Side-chain replacements in a nanobody against a Haemonchus protein

The target is the 15 kDa excretory/secretory protein of Haemonchus: MFFAFAVLLIALATREAYGESQLNTKFILGSGNQVMFENINKEYNTHLKWDDDLAAKAMVEAVRPHYRLLWNTGDYFTIRNDKLFTKRYVGPLEEKVRLVLLNPFKKYADKLRQLPEGTTYGCNGFFDTDTMPNDNYLYVACVYNIPN

The starting binder is a nanobody, numbered sequentially along its chain: QVQLVESGGGLVQAGDSLRLSCAASGRSGRILFDGWFRQALGKEREFVAVIVASNGTTYYTDSVKGRFTISRDNAKNTVYLQMNSLKPEDTAVYYCARLTTEADEERGRPVPEAYWGQGTQVTVSS

Structure prediction before any mutation:
Amino acid sequence: MFFAFAVLLIALATREAYGESQLNTKFILGSGNQVMFENINKEYNTHLKWDDDLAAKAMVEAVRPHYRLLWNTGDYFTIRNDKLFTKRYVGPLEEKVRLVLLNPFKKYADKLRQLPEGTTYGCNGFFDTDTMPNDNYLYVACVYNIPN
Amino acid sequence: QVQLVESGGGLVQAGDSLRLSCAASGRSGRILFDGWFRQALGKEREFVAVIVASNGTTYYTDSVKGRFTISRDNAKNTVYLQMNSLKPEDTAVYYCARLTTEADEERGRPVPEAYWGQGTQVTVSS
């Protein structure tokens, strides 16, 4: 009996620690949502060209802790925001992304319209449905590389 | 708390290869990605490579694309960076990083957290 309880406790602790690496994280990763982000950006500028490497940068920029910088953003123009949605708010992902980007895109509307031909960009984000019991959090970023 | 320990750095010549390892241990919230970042003397830390925890998708900064490969060994809880065709411009301290989310019950929201290793020096001579 003692060994059976000890083995069970070790197995549970091992599974919990190991199981965190197996948790399914929900993302709005660019490869599955590139067209959505292109449609949103085309409303401001039709000359922008998607770049998968900037989408990867945008994935990390979307969740960057405000008080801890992860790396240098360099000369990129970056838009990021996050927004709470109660789990009762049922609607398509694109509607939620547009709500997250609404205010920062309004703020930078003229800059977005004036980005020159040859500008590349990528967008990405995380849709966290698991950390809080009653709310989802959507983090979004777009990163623009303006040519010289 | 998550602990990340890098190994595999060293002094090599241009054109050589190195393999960096990052062993992870401890408890964390939900893992979003593991990655490698680097910091050259007098410069800010910059992105090198990322692997997404949920599906294994990889991303690379332009200057290393085609030369570096990030990978994970889930059984060993270890992340690797295979660095081929090294150039003097790759000289830097390389850091392993893990990004997680955890509940902040006091504030009623999730909080992204970043964990860093101690760094390992890679020096590429001409």
């Amino acid at each position: 009996m003692f060994f059976a309880f000890a083995v069970l406790l070790i197995a549970l602790a091992t599974r919990e620690a190991y199981g965190e690496s197996q948790l399914n994280t929900k993302f709005i990763l660019g490869s599955g949502n590139q067209v959505m982000f292109e449609n949103i950006n085309k409303e401001y500028n039709t000359h922008l060209k998607w770049d998968d490497d900037l989408a990867a940068k945008a994935m990390v920029e979307a969740v960057r802790p405000h008080y801890r910088l992860l790396w240098n953003t360099g000369d990129y123009f970056t838009i990021r925001n996050d927004k709470l949605f109660t789990k009762r708010y049922v609607g398509p992902l694109e509607e939620k992304v547009r709500l997250v980007l609404l205010n920062p895109f309004k703020k930078y509307a003229d800059k977005l319209r004036q980005l020159p031909e040859g500008t590349t960009y990528g967008c990405n984000g995380f849709f966290d449905t698991d950390t809080m019991p009653n709310d989802n959090y959507l983090y979004v970023a777009c990163v623009y590389n303006i040519p010289n | 708390q998550v602990q990340l320990v890098e190994s595999g750095g060293g002094l090599v010549q241009a054109g050589d290869s190195l393999r960096l390892s990052c062993a992870a241990s401890g408890r964390s919230g939900r893992i979003l990605f593991d990655g490698w970042f680097r910091q050259a003397l007098g410069k800010e830390r910059e992105f090198v490579a990322v692997i997404v925890a949920s599906n294994g998708t990889t991303y690379y900064t332009d200057s290393v694309k085609g030369r570096f490969t990030i990978s994970r060994d889930n059984a060993k809880n270890t992340v690797y960076l295979q660095m081929n065709s090294l150039k003097p411009e790759d000289t830097a301290v390389y850091y392993c990083a893990r990004l997680t989310t955890e509940a902040d019950e006091e504030r009623g929201r999730p909080v992204p957290e970043a964990y860093w290793g101690q760094g390992t020096q890679v020096t590429v001579s001409s």

All structures and binding outcomes here are computed predictions, not measurements.

The first variant makes two replacements in the binder's CDR3, G108R and V111R, and its predicted engagement of the target strengthens. G108 offered only a backbone hydrogen bond to target Y137. Arginine instead lies against target L84 and forms a salt bridge with D135, using both its long hydrocarbon stem and its charged tip. Position 111 has no lasting contact before or after, so R108 is the likelier cause, though the two are not tested apart. Both are carried forward.

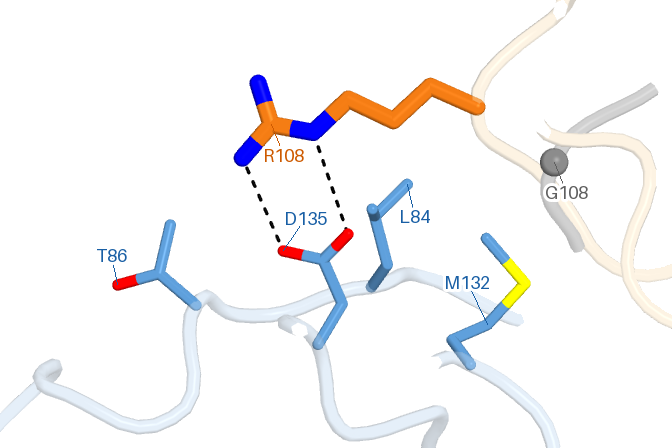
G108R near target L84, T86, M132 and D135, with the old side chain gray, the new one orange and target residues blue. Throughout, dashed lines are the polar contacts of just the one model drawn; a bond that most other predictions lack is treated as absent in the text.

The CDR3 variant T101F with R108Y shows a large loss in predicted affinity against the best design so far. F101 trades threonine's contact with target T131 for contacts with D128 and Y139. Y108 recovers the backbone hydrogen bond to target Y137 but gives up L84 and the D135 salt bridge. Losing that charge pair may be costly, as may placing a nonpolar ring beside an aspartate. Neither is kept.

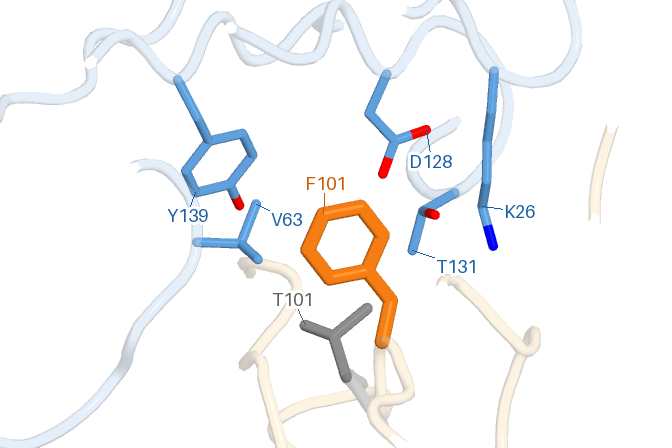
T101F with target K26, V63, D128, T131 and Y139.

For S54N in CDR2 with L99E in CDR3, computed binding is essentially flat. Position 54 only grazes the target, at N24 before and K26 after. L99 rested on target V63 and P65, whereas glutamate forms a salt bridge with R64, and the binder shifts its pose. The new charge pair may simply offset the lost hydrophobic contact. The best design so far stands.

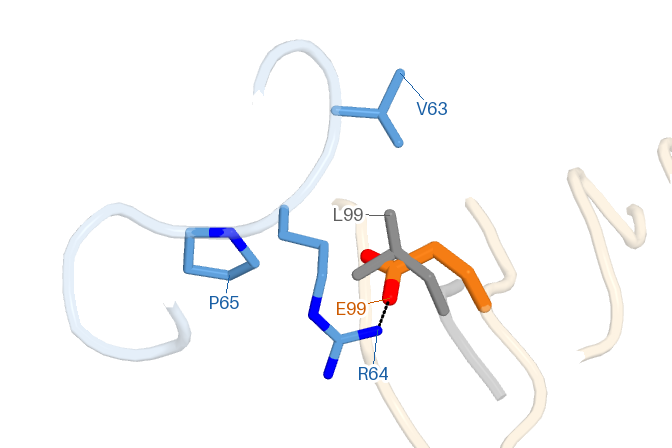
L99E with target V63, R64 and P65.

The variant combining R30N in CDR1, N55D in CDR2, and L99F and E113Y in CDR3 is predicted to bind about the same. N30 gives up arginine's salt bridge with target D128 and its contact with D130, but hydrogen-bonds to K26 and T131. Position 55 loses a faint touch on target N24, and F99 retains P65 but not V63. Y113 lies against target Y67, where glutamate had a hydrogen bond as well as a salt bridge to R68. Gains and losses may cancel, and none of the four is adopted here.

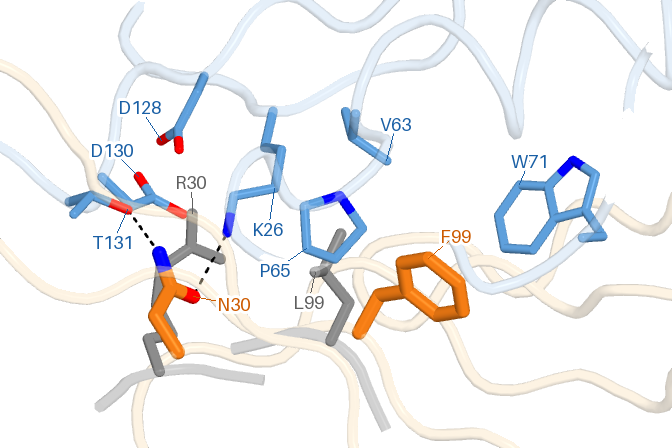
R30N and L99F with target K26, V63, P65, W71, D128, D130 and T131.

After R30L and F33V, both in CDR1, the binder is expected to hold more loosely. L30 touches target K26, but cannot reproduce arginine's polar bonds to D128 and T131. F33 covered target V60 and V63, and the shorter valine makes no steady contact. Leaving that hydrophobic patch less covered is a plausible cost, although either replacement could be responsible. Both are dropped.

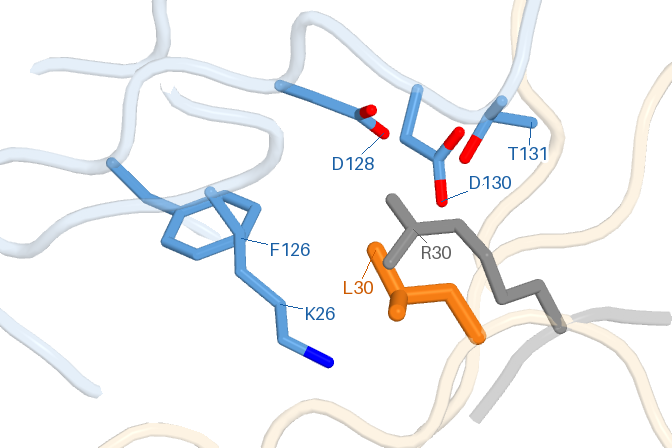
R30L with target K26, F126, D128, D130 and T131.

With R30N and L32I in CDR1, A53W in CDR2 and P110H in CDR3, modelled engagement of the target increases. P110 rested on target M132 and Y137. Histidine keeps those contacts, fits against D128 and Y139 and hydrogen-bonds to both, and adds a backbone hydrogen bond to Y139. Unlike proline, it has a polar ring and a backbone NH to offer.

Meanwhile, I32 adds target V63 to leucine's contact with F126, N30 sits against K26 and T131 without the D128 salt bridge, and position 53 stays clear of the target. The pose also shifts, so the gain cannot be assigned to H110 alone. All four replacements enter the best design so far.

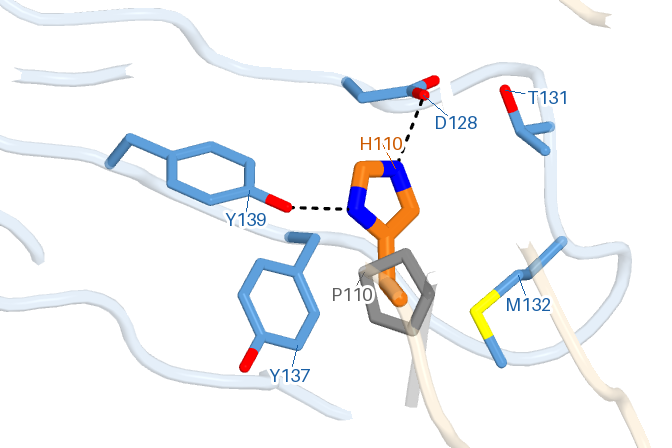
P110H with target D128, T131, M132, Y137 and Y139.

Pairing Y59H in CDR2 with R111E in CDR3 brings a steep drop in predicted affinity. Y59 spanned target I28, A56 and M59, while the smaller, more polar histidine reaches only I28. R111 merely brushed target Y139, and glutamate has no stable contact. Lost cover over A56 and M59 could explain the drop, but so could adding negative charge to a loop that faces target D128 and D135. Neither is retained.

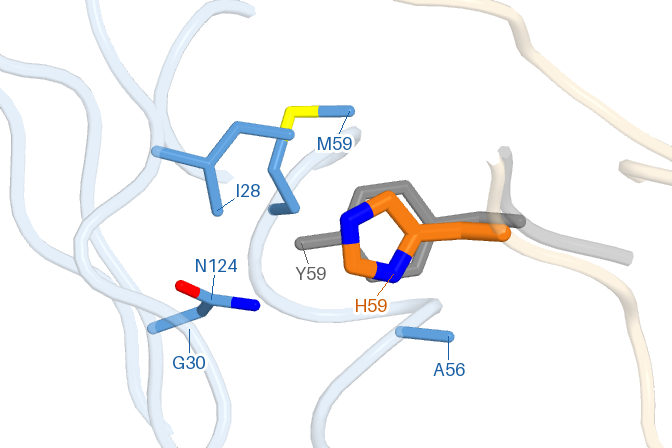
Y59H with target I28, G30, A56, M59 and N124.

For I31E in CDR1 with L99F in CDR3, the computed outcome is positive for binding. Either residue at 31 only skims target K26. F99 keeps leucine's contacts with target V63 and P65 and extends to W71, a nonpolar surface well suited to a broad aromatic ring. Binder F33 and F47 also gain contacts with target V60 and A56, respectively. L99F was part of a neutral variant earlier, when it did not reach W71, so any benefit probably depends on its surroundings. Both replacements are carried forward.

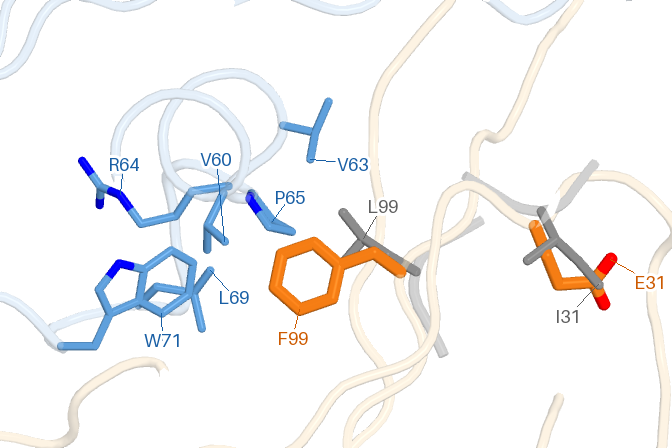
L99F and I31E with target V60, V63, R64, P65, L69 and W71.

The CDR3 variant R108N with H110V is predicted to bind less well. N108 still touches target L84 but, being neutral, forms no salt bridge with D135. V110 rests on target T131, M132 and Y137 and preserves the backbone hydrogen bond to Y139, but loses histidine's side-chain bonds to D128 and Y139. Both positions give up polar interactions, so this variant alone cannot say which matters. It is set aside.

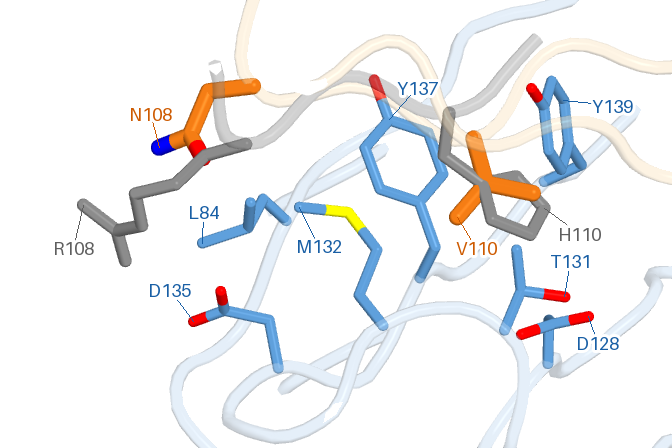
H110V and R108N with target L84, D128, T131, M132, D135, Y137 and Y139.

After V52L in CDR2 and H110V in CDR3, the binder is expected to bind much as before. Leucine contacts target I28 just as valine did. V110 again lacks side-chain hydrogen bonds, but nestles against target D128, T131, M132 and Y137 and keeps the backbone bond to Y139. Unless L52 hides a loss, histidine's side-chain bonds are dispensable, which points to R108N as the main cost in the previous variant. The best design so far is unchanged.

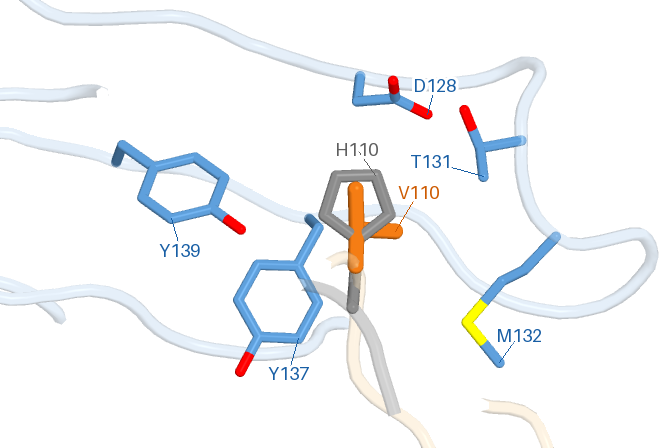
H110V with target D128, T131, M132, Y137 and Y139.

Restoring the starting residues through I32L, W53A, R108G and H110P makes predicted engagement fall sharply. L32 contacts target V63 and F126 as isoleucine did, and position 53 remains out of contact. The visible damage is in CDR3. G108 loses the salt bridge to target D135 and hardly reaches L84. P110 lies on target T131, M132 and Y137 but forms no hydrogen bond to Y139, not even the backbone one that valine preserved. These losses probably add together, and the reversions are discarded.

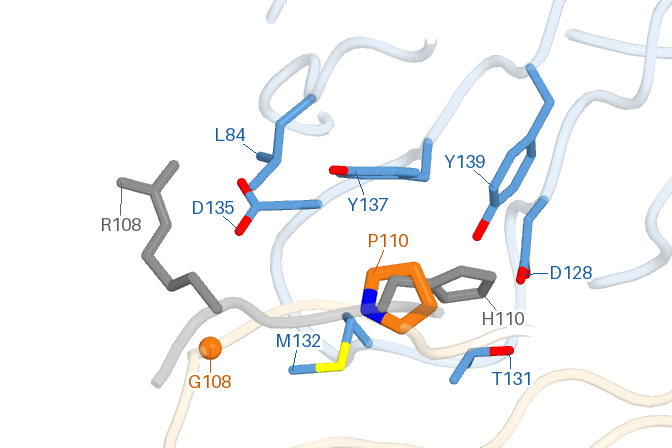
H110P and R108G with target L84, D128, T131, M132, D135, Y137 and Y139.

A variant with G29R and I32L in CDR1 and F99A and A114I in CDR3 suffers a large loss in computed affinity. R29 finds no partner, where glycine grazed target K26. L32 keeps target V63 but swaps F126 for K26, and I114 touches P65 as alanine did. A99 loses all of phenylalanine's contacts with target V63, P65 and W71, and binder residues 110 and 111 lose their backbone bonds to Y139. The space left at 99 is a likely contributor, though it is not isolated. None is kept.

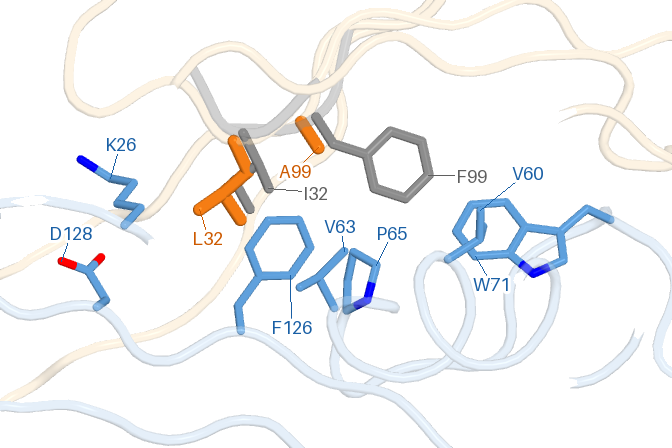
I32L and F99A with target K26, V60, V63, P65, W71, F126 and D128.

For T100V with D104V, both in CDR3, computed binding hardly moves. Position 100 makes no steady contact with either side chain, and position 104 only brushes target M132. Added hydrophobicity presumably earns little where there is no target surface to bury it against. The best design so far stays.

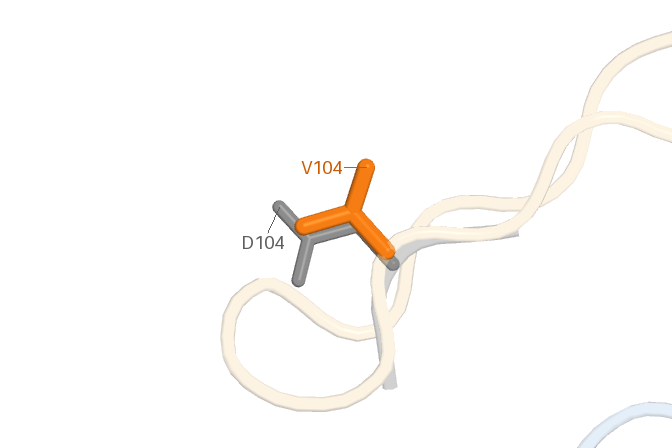
D104V, with no target residue close enough to be drawn.

The variant with Y59W in CDR2 and R108V in CDR3 is predicted to bind far more weakly. Tryptophan contacts target A56 and M59 just as tyrosine did, so its contacts reveal no particular fault. V108 loses target L84 and the salt bridge, only grazing M132, D135 and Y137. This fits the other variants that remove R108, although a cost from the bulkier ring at 59 cannot be excluded. Both are dropped.

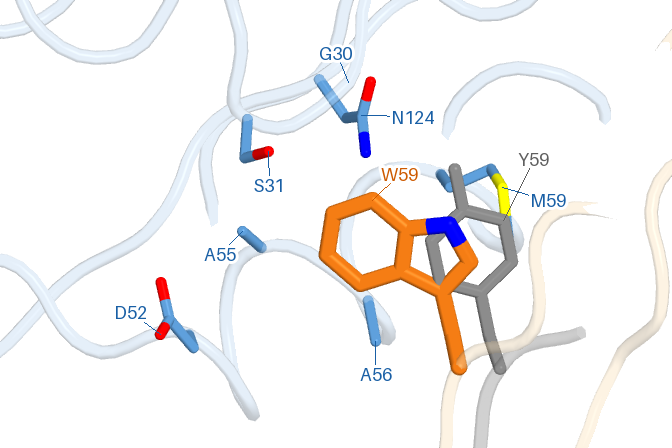
Y59W with target G30, S31, D52, A55, A56, M59 and N124.

After F99L, E105T, H110P and E113K, all in CDR3, the binder is expected to hold much more loosely. L99 retains target V63 but not P65 or W71, and T105 loses glutamate's contact with P133. P110 still sits against target M132, Y137 and Y139, but without hydrogen bonds. K113 loses the contact and hydrogen bond with target Y67, and may be repelled by nearby R68. With so much removed together, no single replacement can be blamed, and none is retained.

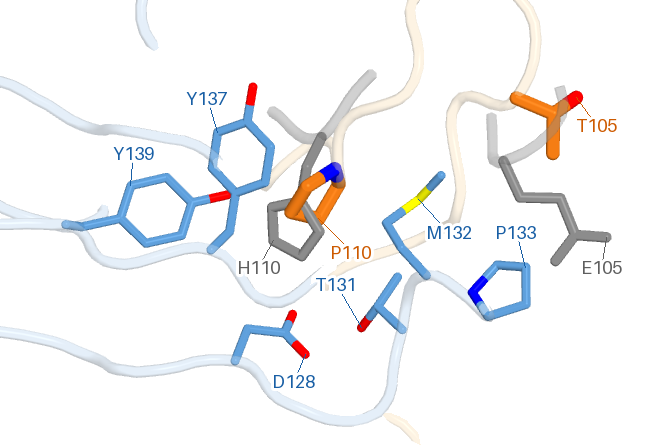
H110P and E105T with target D128, T131, M132, P133, Y137 and Y139.

The best design overall carries R30N, I31E, L32I, A53W, L99F, R108 in place of glycine, P110H and V111R. It is predicted to bind far better than the starting nanobody, with a confidently modelled interface.

Its sequence is: QVQLVESGGGLVQAGDSLRLSCAASGRSGNEIFDGWFRQALGKEREFVAVIVWSNGTTYYTDSVKGRFTISRDNAKNTVYLQMNSLKPEDTAVYYCARFTTEADEERRRHRPEAYWGQGTQVTVSS

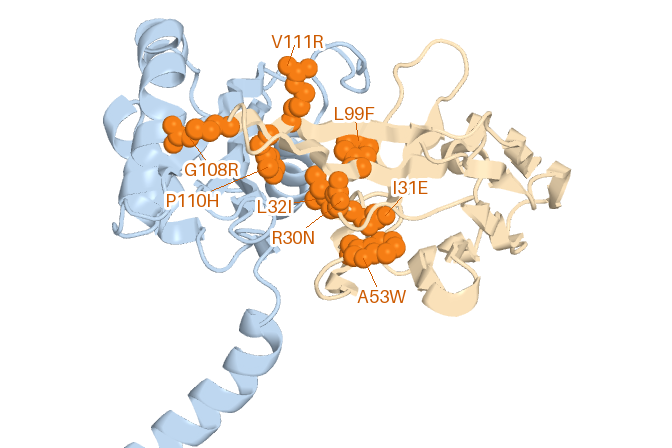
The final complex, with the target pale blue, the binder pale orange and side chains that differ from the start as orange spheres.

The predictions favor a binder that covers the target's hydrophobic surface around A56, M59, V60, V63, P65 and W71. In this nanobody, that means phenylalanine at 33 and 99 and tyrosine at 59, supported by framework F37, F47 and W116, with I32 lying across target V63 and F126. On the neighboring surface, they favor arginine at binder position 108, long enough to lie on target L84 and charged to pair with D135. Position 110 appears to need a residue that fits against target M132 and Y137 and bonds through its backbone to Y139; histidine does this, and valine seems tolerated. At 113, glutamate and tyrosine both maintain contact with target Y67.

The predictions argue against removing R108, returning proline to 110, shrinking the aromatic side chains at 33, 59 or 99, or placing lysine at 113. They also give no reason to enlarge 59 or to add hydrophobic groups at 100 and 104. Because every variant changes several residues together, these preferences are inferences, with R108 the most consistently supported.